Mutating a nanobody against DNA-3-methyladenine glycosylase II

The target is DNA-3-methyladenine glycosylase II from Actinomycetes: MTATATAAHAYLADSEPVFARLIDTYGPQNPFAWHDGGRTGSSRFAAMVLHIVGQRTSALAGFTLFDRIADATGGIPSAEGVLGLGADRLRGFGLPQTKTQCLLDFAHAQTTGSIDVEAMDKDDDTTVLEALTAIRGIGRWSAQAFLMRQLHRPDVLPPEDMGIRQAVAQEWRRAQPPTAGEVRSAAEAWSPYRSYASALLWRSLKPVGELSDPKARALEHLAQQTGTPEARRARRARP

The starting nanobody, numbered sequentially along its chain, is: QVQLQESGGGLVQPGGSLRLSCAASGTTFGIGAMGWYRQAPGKERELVASITRRGSTEYAESVEGRFTISRDNVKNTLYLQMNSLKPEDTAMYYCRDYTHKSWGQGTQVTVSS

Here is the predicted structure of the unmutated complex.
């Protein structure tokens, strides 16, 4: 565990008794873990494609749509590759119109340089969030996930996330989930380590011994069915 | 390496009070976040109260308003003041050091009707 991760968990445990207990129960958490099954490599563009196709659907469905795009572009999707597919092919993979247009707009912005997700290390969290959400169809949650999973930003908590709100209700024994505003206000005390707080809260939603991350669960399911990457490709490939 | 010793348990009538102590030894940097747990016969061990190094607390719903957790960072000692005791508070009470993942041996609290 990194020195920053150690400091973050110590800070949260010293400040909030719920986090001290969650760390004791579940251990330290890594908010930066990216459970893509090797799909996106080091490509932040491809990682954002995975975020987009997974919006408002299951992790398994997101992987299925991503894999169709990856097969059609001959590997890890590039911005040029996605543009080359075009709207008709993307819709043919099962993408709804809004996700199709979002992907094409995002790929276009990347190729023209109006956004460059591969070069955002120097941008602050607000700048990244605004740049990504300026693309119609990229949700705020996907941009916050990108900050955590791809840019490893330590101070991200999505207050509108139902999992976060449910975890707060569960762990502080609230009769109703708090509003996003209440979560945002309470989370100020957890700065500058709100990504680690988010990971602990998401972890609390599942008992010890179960995977909490939806992508991690989807990968476990696929591994039980396929056994190898080649078998998974054969099953995905439809005549 | 950190050793925890509970004391202060005993037999008490309903409505009575007890004060539990947990002395920590073998720590160079003092005690961190700590908790009191209890286990009644045939039941799972459950959280009673916890306290952070900075003094923020949480309580189980069943004891809130009746029990008070506190700490003495000079003596490296954790306390549980238990007031208005009820027969359902009867259990073995354990001290937990979250930092070192250590348990004490426990102290029995018995509230007889």
């Amino acid at each position: 565990m990194t020195a920053t991760a150690t400091a973050a968990h110590a800070y949260l445990a010293d400040s909030e008794p719920v986090f001290a207990r969650l760390i004791d129960t579940y251990g330290p958490q890594n908010p930066f873990a990216w459970h893509d099954g090797g799909r996106t490599g080091s490509s932040r563009f491809a990682a954002m494609v995975l975020h987009i196709v997974g919006q408002r659907t299951s992790a398994l469905a997101g992987f299925t749509l991503f894999d169709r795009i990856a097969d059609a572009t001959g590997g890890i999707p590039s911005a040029e590759g996605v543009l080359g597919l075009g709207a008709d092919r993307l819709r043919g993979f099962g993408l709804p119109q809004t996700k199709t247009q979002c992907l094409l707009d995002f790929a276009h912005a990347q190729t023209t340089g109006s956004i460059d997700v591969e070069a955002m290390d120097k941008d602050d969290d607000t700048t990244v969030l605004e740049a990504l959400t300026a693309i119609r169809g990229i949700g705020r949650w996907s941009a916050q996930a990108f900050l955590m999973r791809q840019l490893h930003r330590p101070d991200v908590l999505p207050p509108e996330d139902m999992g976060i709100r449910q975890a707060v209700a569960q762990e502080w024994r609230r009769a109703q989930p708090p509003t996003a505003g209440e979560v945002r206000s309470a989370a100020e005390a957890w700065s500058p380590y709100r990504s680690y707080a988010s990971a602990l809260l998401w972890r609390s939603l599942k008992p010890v011994g179960e995977l909490s991350d939806p992508k991690a669960r989807a990968l476990e399911h696929l591994a039980q069915q396929t056994g190898t990457p080649e078998a998974r490709r054969a099953r995905r490939a439809r005549p | 390496q950190v050793q925890l010793q509970e004391s202060g348990g005993g037999l008490v009538q309903p409505g009575g009070s007890l004060r539990l102590s947990c002395a920590a030894s073998g720590t160079t940097f003092g005690i961190g976040a700590m908790g009191w747990y209890r286990q009644a016969p045939g039941k799972e061990r459950e959280l009673v109260a916890s306290i952070t190094r900075r003094g923020s607390t949480e309580y189980a719903e069943s004891v809130e308003g009746r029990f008070t957790i506190s700490r003495d960072n000079v003596k490296n000692t954790l306390y549980l003041q238990m007031n208005s005791l009820k027969p359902e508070d009867t259990a073995m009470y354990y001290c937990r050091d979250y930092t070192h993942k250590s348990w004490g041996q426990g102290t029995q609290v018995t509230v007889s009707s």

All structures and binding outcomes here are computed predictions, not laboratory measurements.

Consider mutating the binder's arginine 54 to glutamate, in CDR2. Relative to the starting design, predicted affinity is greatly lowered. Arg54 rests against target Asp14, whereas the mutant cannot be placed reliably on the target. Putting one negative charge beside another probably causes repulsion.

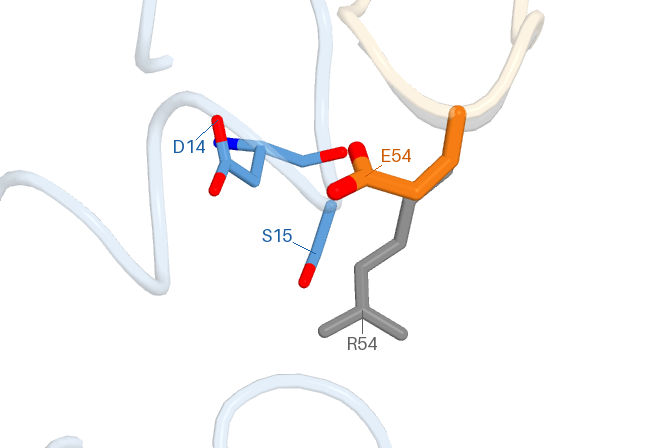
Arginine 54 to glutamate, overlaid on the earlier pose near target Asp14 and Ser15, with the old side chain gray, the new one orange and target residues blue. These views use one predicted model apiece and draw its polar contacts as dashes; a bond that most other predictions lack is treated as absent in the text.

Computed against the starting design, tyrosine 98 to lysine in CDR3 is strongly negative for binding. The tyrosine lies against target Ala20 and Asp24, and with lysine no dependable complex emerges. Lysine could in principle pair with Asp24, but it may be a poor substitute for a ring covering the nonpolar Ala20.

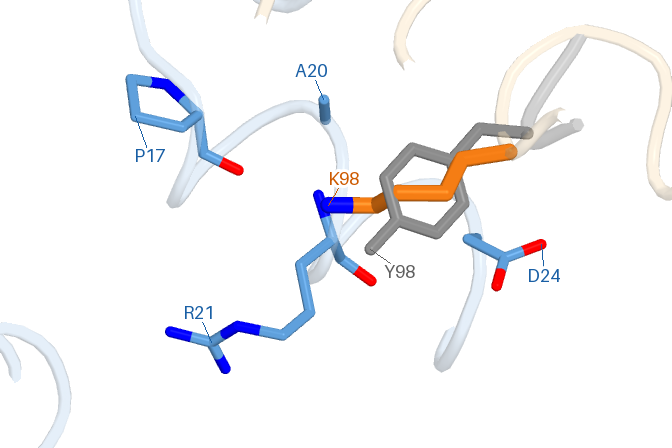
Tyrosine 98 to lysine, overlaid on the earlier pose near target Pro17, Ala20, Arg21 and Asp24.

The predicted effect of tyrosine 98 to glutamate on binding is highly detrimental. Again the binder's placement becomes uncertain. Target Asp24 may repel glutamate, but since both charges fail, the loss of nonpolar surface is a likelier common cause.

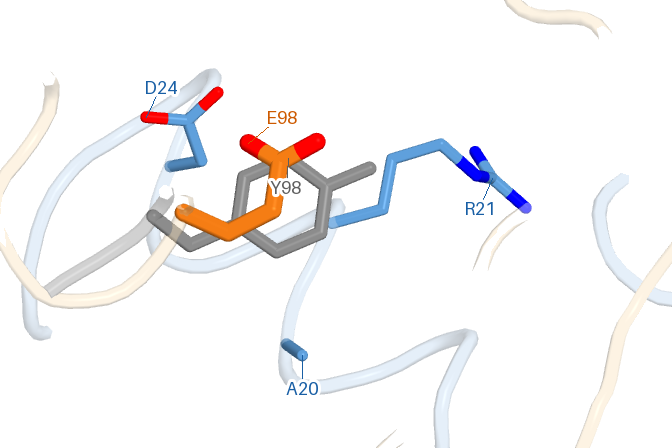
Tyrosine 98 to glutamate, overlaid on the earlier pose near target Ala20, Arg21 and Asp24.

In silico, serine 50 to lysine in CDR2 should sharply lower affinity. The small serine only grazes target Pro17, and the mutant has no convincing bound arrangement. There may be too little room here for a long, charged side chain. The starting sequence remains the working design.

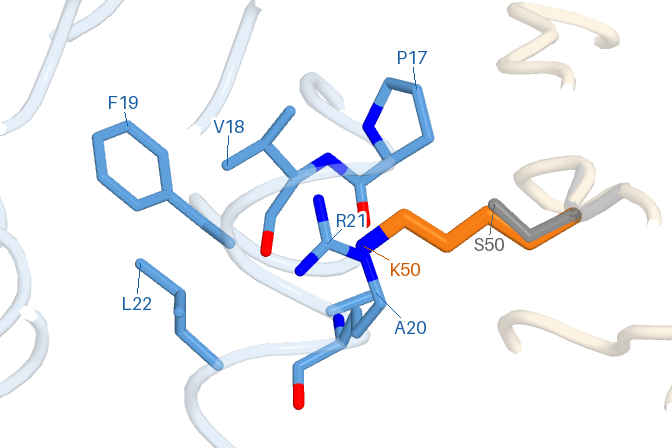
Serine 50 to lysine, overlaid on the earlier pose beside target Pro17 through Leu22.

Consider serine 56 to glycine, also in CDR2. Relative to the working design, modelled affinity is raised. Glycine gives up most of serine's contact with target Pro17, but binder Arg54 gains a backbone-to-backbone hydrogen bond with target Asp14 and a contact with Ser15. Glycine allows backbone angles that other residues disfavor, which may let the loop settle closer. The mutation is carried forward.

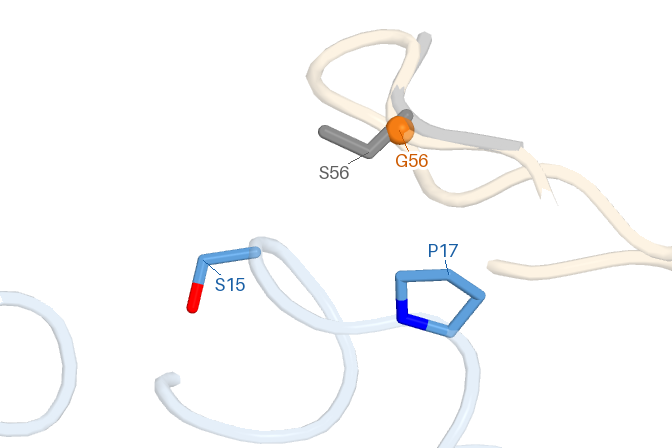
Serine 56 to glycine, with target Ser15 and Pro17.

Computed against this new working design, threonine 52 to isoleucine in CDR2 comes out strongly negative for binding. Thr52 hydrogen-bonds to the backbone of target Asp14 and nestles against Asp14 through Pro17. Isoleucine, lacking a hydroxyl, keeps only the contacts with Ser15, Glu16 and Pro17. Binder Arg53 also loses its packing against Asp14, and Arg54 its backbone hydrogen bond, suggesting that Thr52 positions its neighbors.

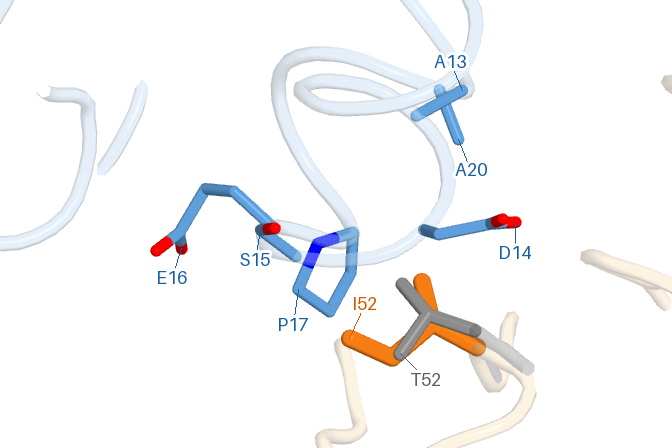
Threonine 52 to isoleucine, with target Ala13 through Pro17 and Ala20.

The modelled effect of tyrosine 98 to arginine is very unfavorable for binding. In the working design, Tyr98 touches target Ala20, Arg21 and Asp24, while the mutant yields no trustworthy complex. This site seems to resist charged side chains, and nearby target Arg21 may also repel a positive one.

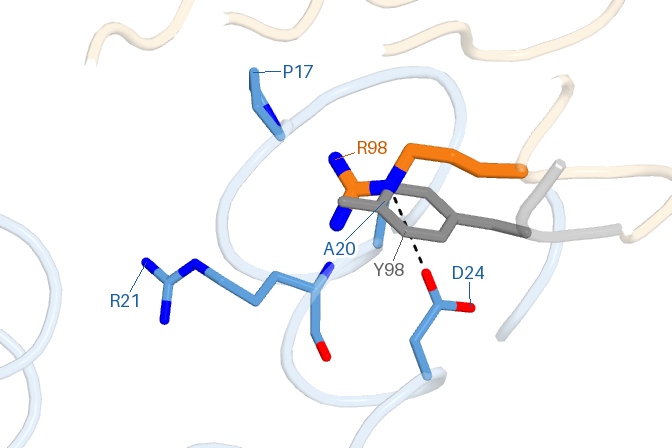
Tyrosine 98 to arginine, with target Pro17, Ala20, Arg21 and Asp24.

In silico, alanine 33 to phenylalanine in CDR1 should greatly reduce affinity. Ala33 just brushes target Ala13 and Ala20, and with phenylalanine the binding mode is unresolved. A light contact need not mean spare room, and the ring probably crowds the target helix.

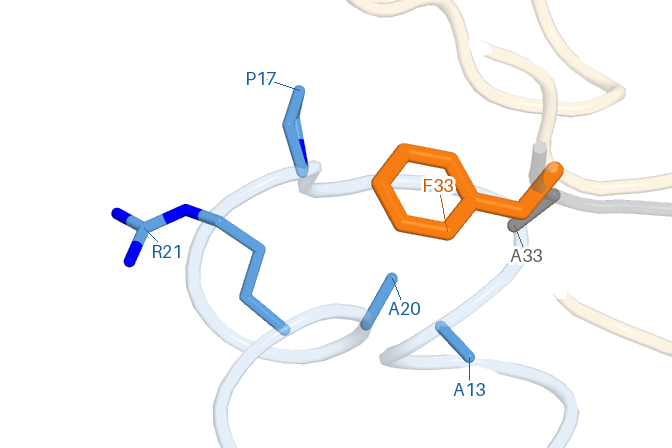
Alanine 33 to phenylalanine, with target Ala13, Pro17, Ala20 and Arg21.

Consider tyrosine 98 to lysine again, now alongside Gly56. Predicted affinity falls far below that of the working design. Tyrosine's contacts with target Ala20, Arg21 and Asp24 give way to an uncertain placement, so the change in CDR2 does not appear to make lysine acceptable.

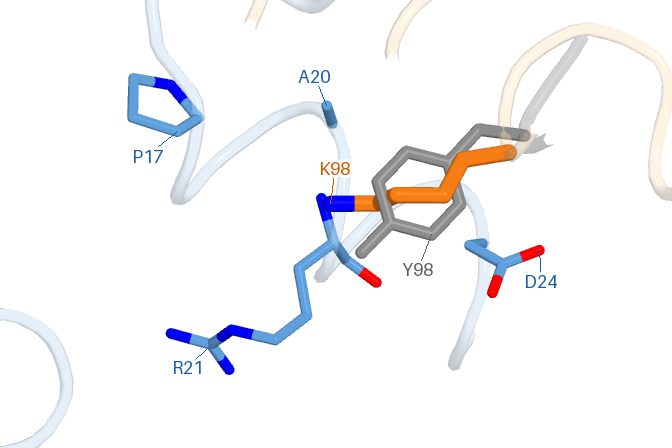
Tyrosine 98 to lysine, overlaid on the earlier pose beside target Pro17, Ala20, Arg21 and Asp24.

Computed against the working design, tyrosine 98 to methionine is positive for binding. Methionine keeps the contacts with target Ala20 and Asp24, though in this model not the one with Arg21. No new contact explains the gain, but a flexible, uncharged side chain may fit the helix surface better than a rigid ring. Met98 joins Gly56 in the working design.

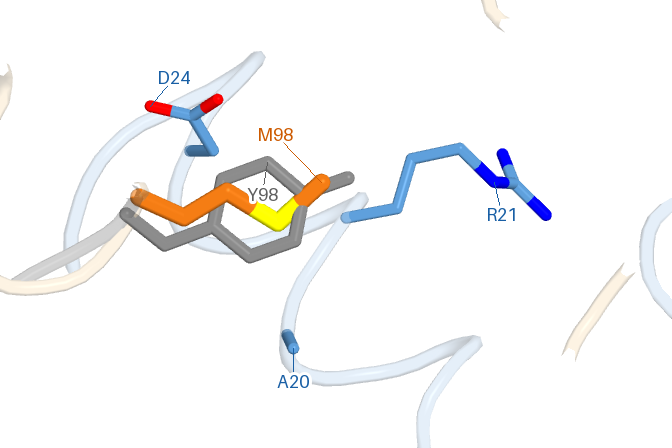
Tyrosine 98 to methionine, with target Ala20, Arg21 and Asp24.

The expected effect of returning glycine 56 to serine is detrimental to binding. Serine regains its contact with target Pro17, but binder Glu58 loses its packing against target Arg21. Glycine is thus preferred with either Tyr98 or Met98, probably because of how it lets neighboring residues sit, and it stays.

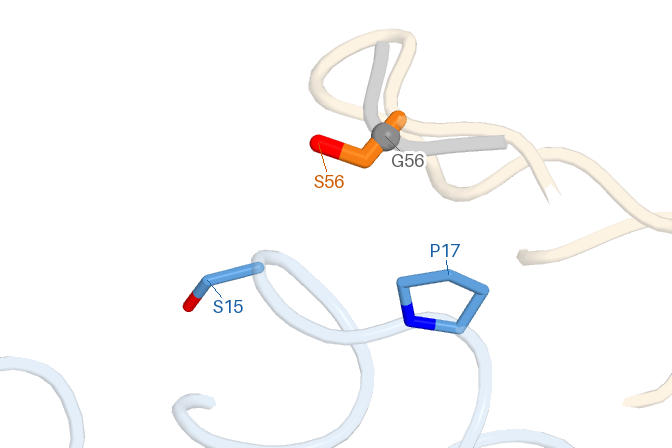
Glycine 56 to serine, with target Ser15 and Pro17.

In silico, threonine 52 to serine should lower affinity. Serine preserves the hydrogen bond to the target's Asp14 backbone and the contact with Pro17, but no longer fits closely against Asp14, Ser15 or Glu16. Binder Arg54 also loses touch with Ser15. The setback is milder than with isoleucine, suggesting that threonine's hydroxyl matters most and its methyl group completes the fit.

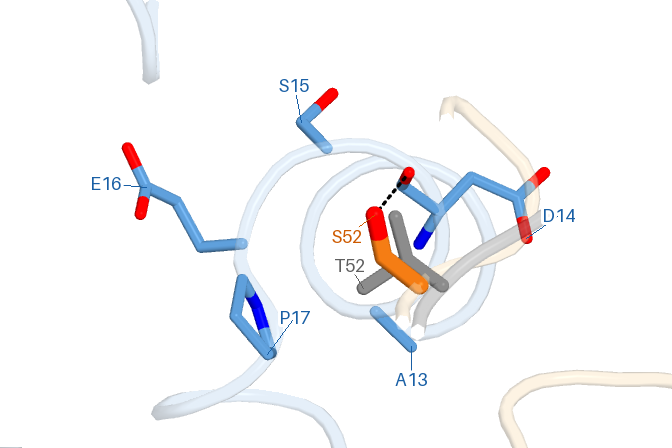
Threonine 52 to serine, with target Ala13 through Pro17.

Consider threonine 57 to tyrosine, in CDR2. Relative to the working design, predicted affinity is essentially unchanged. Both residues only skim target Pro17, so the larger ring apparently finds nothing more to engage. The working design keeps Thr57.

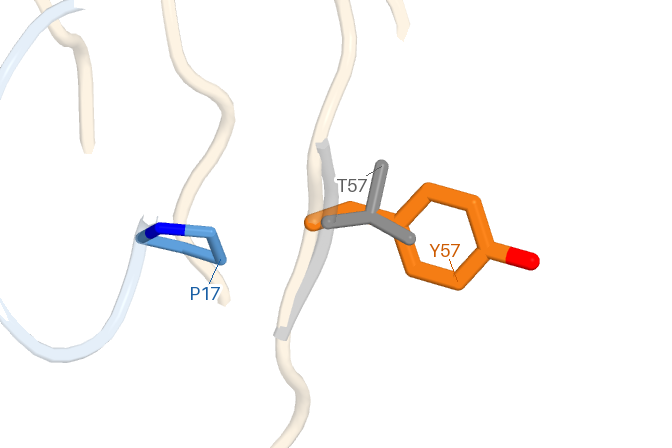
Threonine 57 to tyrosine, with target Pro17.

Computed against the working design, alanine 33 to valine is strongly negative for binding. Valine makes fuller contact with target Ala13 and Ala20, binder Tyr37 gains a hydrogen bond to target Asp24, and binder Glu61 reaches target Arg173. However, binder Met98 loses its contact with Ala20. The contacts alone do not explain so large a drop, though extra bulk at position 33 may shift the binder on the helix, which would also fit the phenylalanine result.

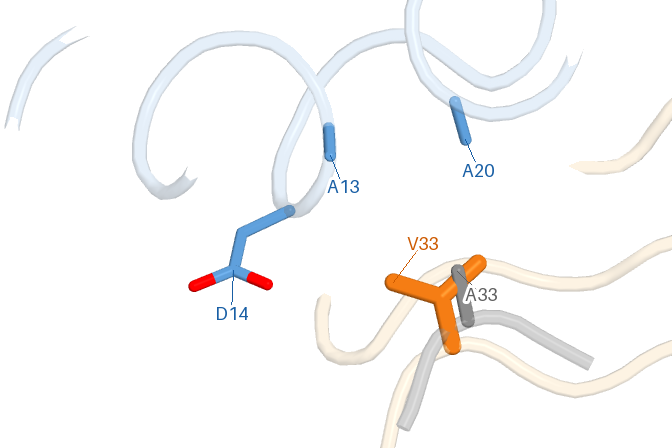
Alanine 33 to valine, with target Ala13, Asp14 and Ala20.

The predicted effect of phenylalanine 29 to glutamate, in CDR1, is favorable for binding. Neither residue makes a lasting contact with the target, so the contacts do not explain the gain. An indirect effect on loop shape or overall charge is possible. The mutation is kept.

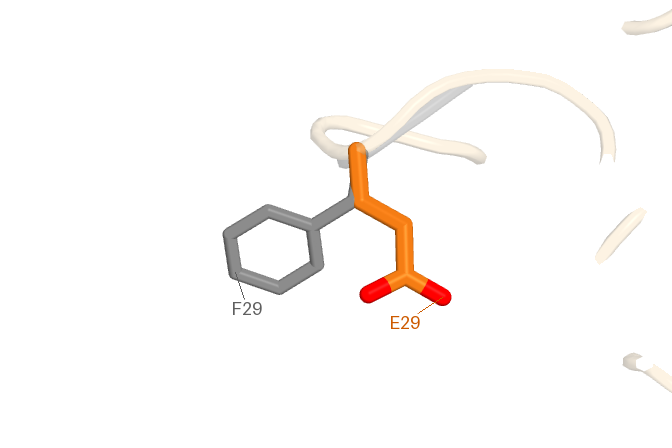
Phenylalanine 29 to glutamate, with no target residue near enough to be drawn.

The best design combines phenylalanine 29 to glutamate, serine 56 to glycine and tyrosine 98 to methionine. It is predicted to bind far better than the starting nanobody, with a confidently modelled interface. Its sequence is: QVQLQESGGGLVQPGGSLRLSCAASGTTEGIGAMGWYRQAPGKERELVASITRRGGTEYAESVEGRFTISRDNVKNTLYLQMNSLKPEDTAMYYCRDMTHKSWGQGTQVTVSS

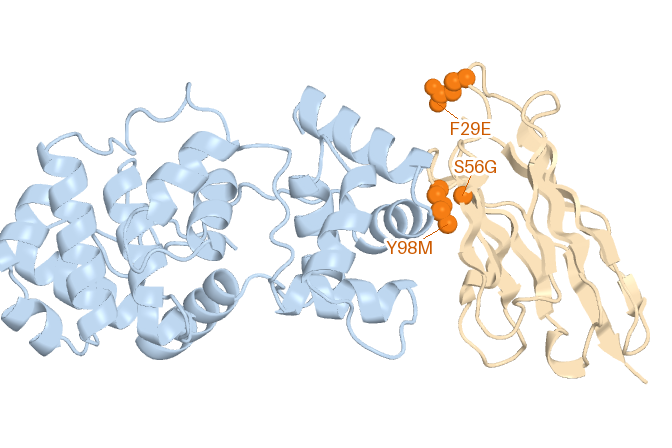
The final complex, with the target pale blue, the binder pale orange and the mutated side chains Glu29, Gly56 and Met98 as orange spheres.

The predictions favor a binder that fits closely along the target's largely helical stretch from Ala13 to Asp24, with CDR2 carrying much of the interface. Binder position 52 prefers threonine, which offers both a hydrogen bond to the Asp14 backbone and compact packing. Binder Arg53 forms a salt bridge with that aspartate while Arg54 bonds to its backbone, apparently helped by glycine at position 56.

Complementary charges surround this core in the final model. Binder Glu58 pairs with target Arg21, binder Arg96 with target Asp24, and binder Glu64 with target Arg173. The binder's Tyr59 backbone and Glu61 also meet Arg173, and its Leu47 leans on Arg21. These positions were not mutated, so their importance is inferred from the structure alone.

At binder position 98, over target Ala20, the predictions favor an uncharged, largely nonpolar side chain, with methionine ahead of tyrosine. They also favor small residues at 33 and 50 and, for unclear reasons, glutamate at 29, while 57 tolerates tyrosine without benefit. They argue against either charge at 98, an acid at 54 beside target Asp14, the loss of threonine's hydroxyl or methyl at 52, and extra bulk at 33, even when it adds contacts.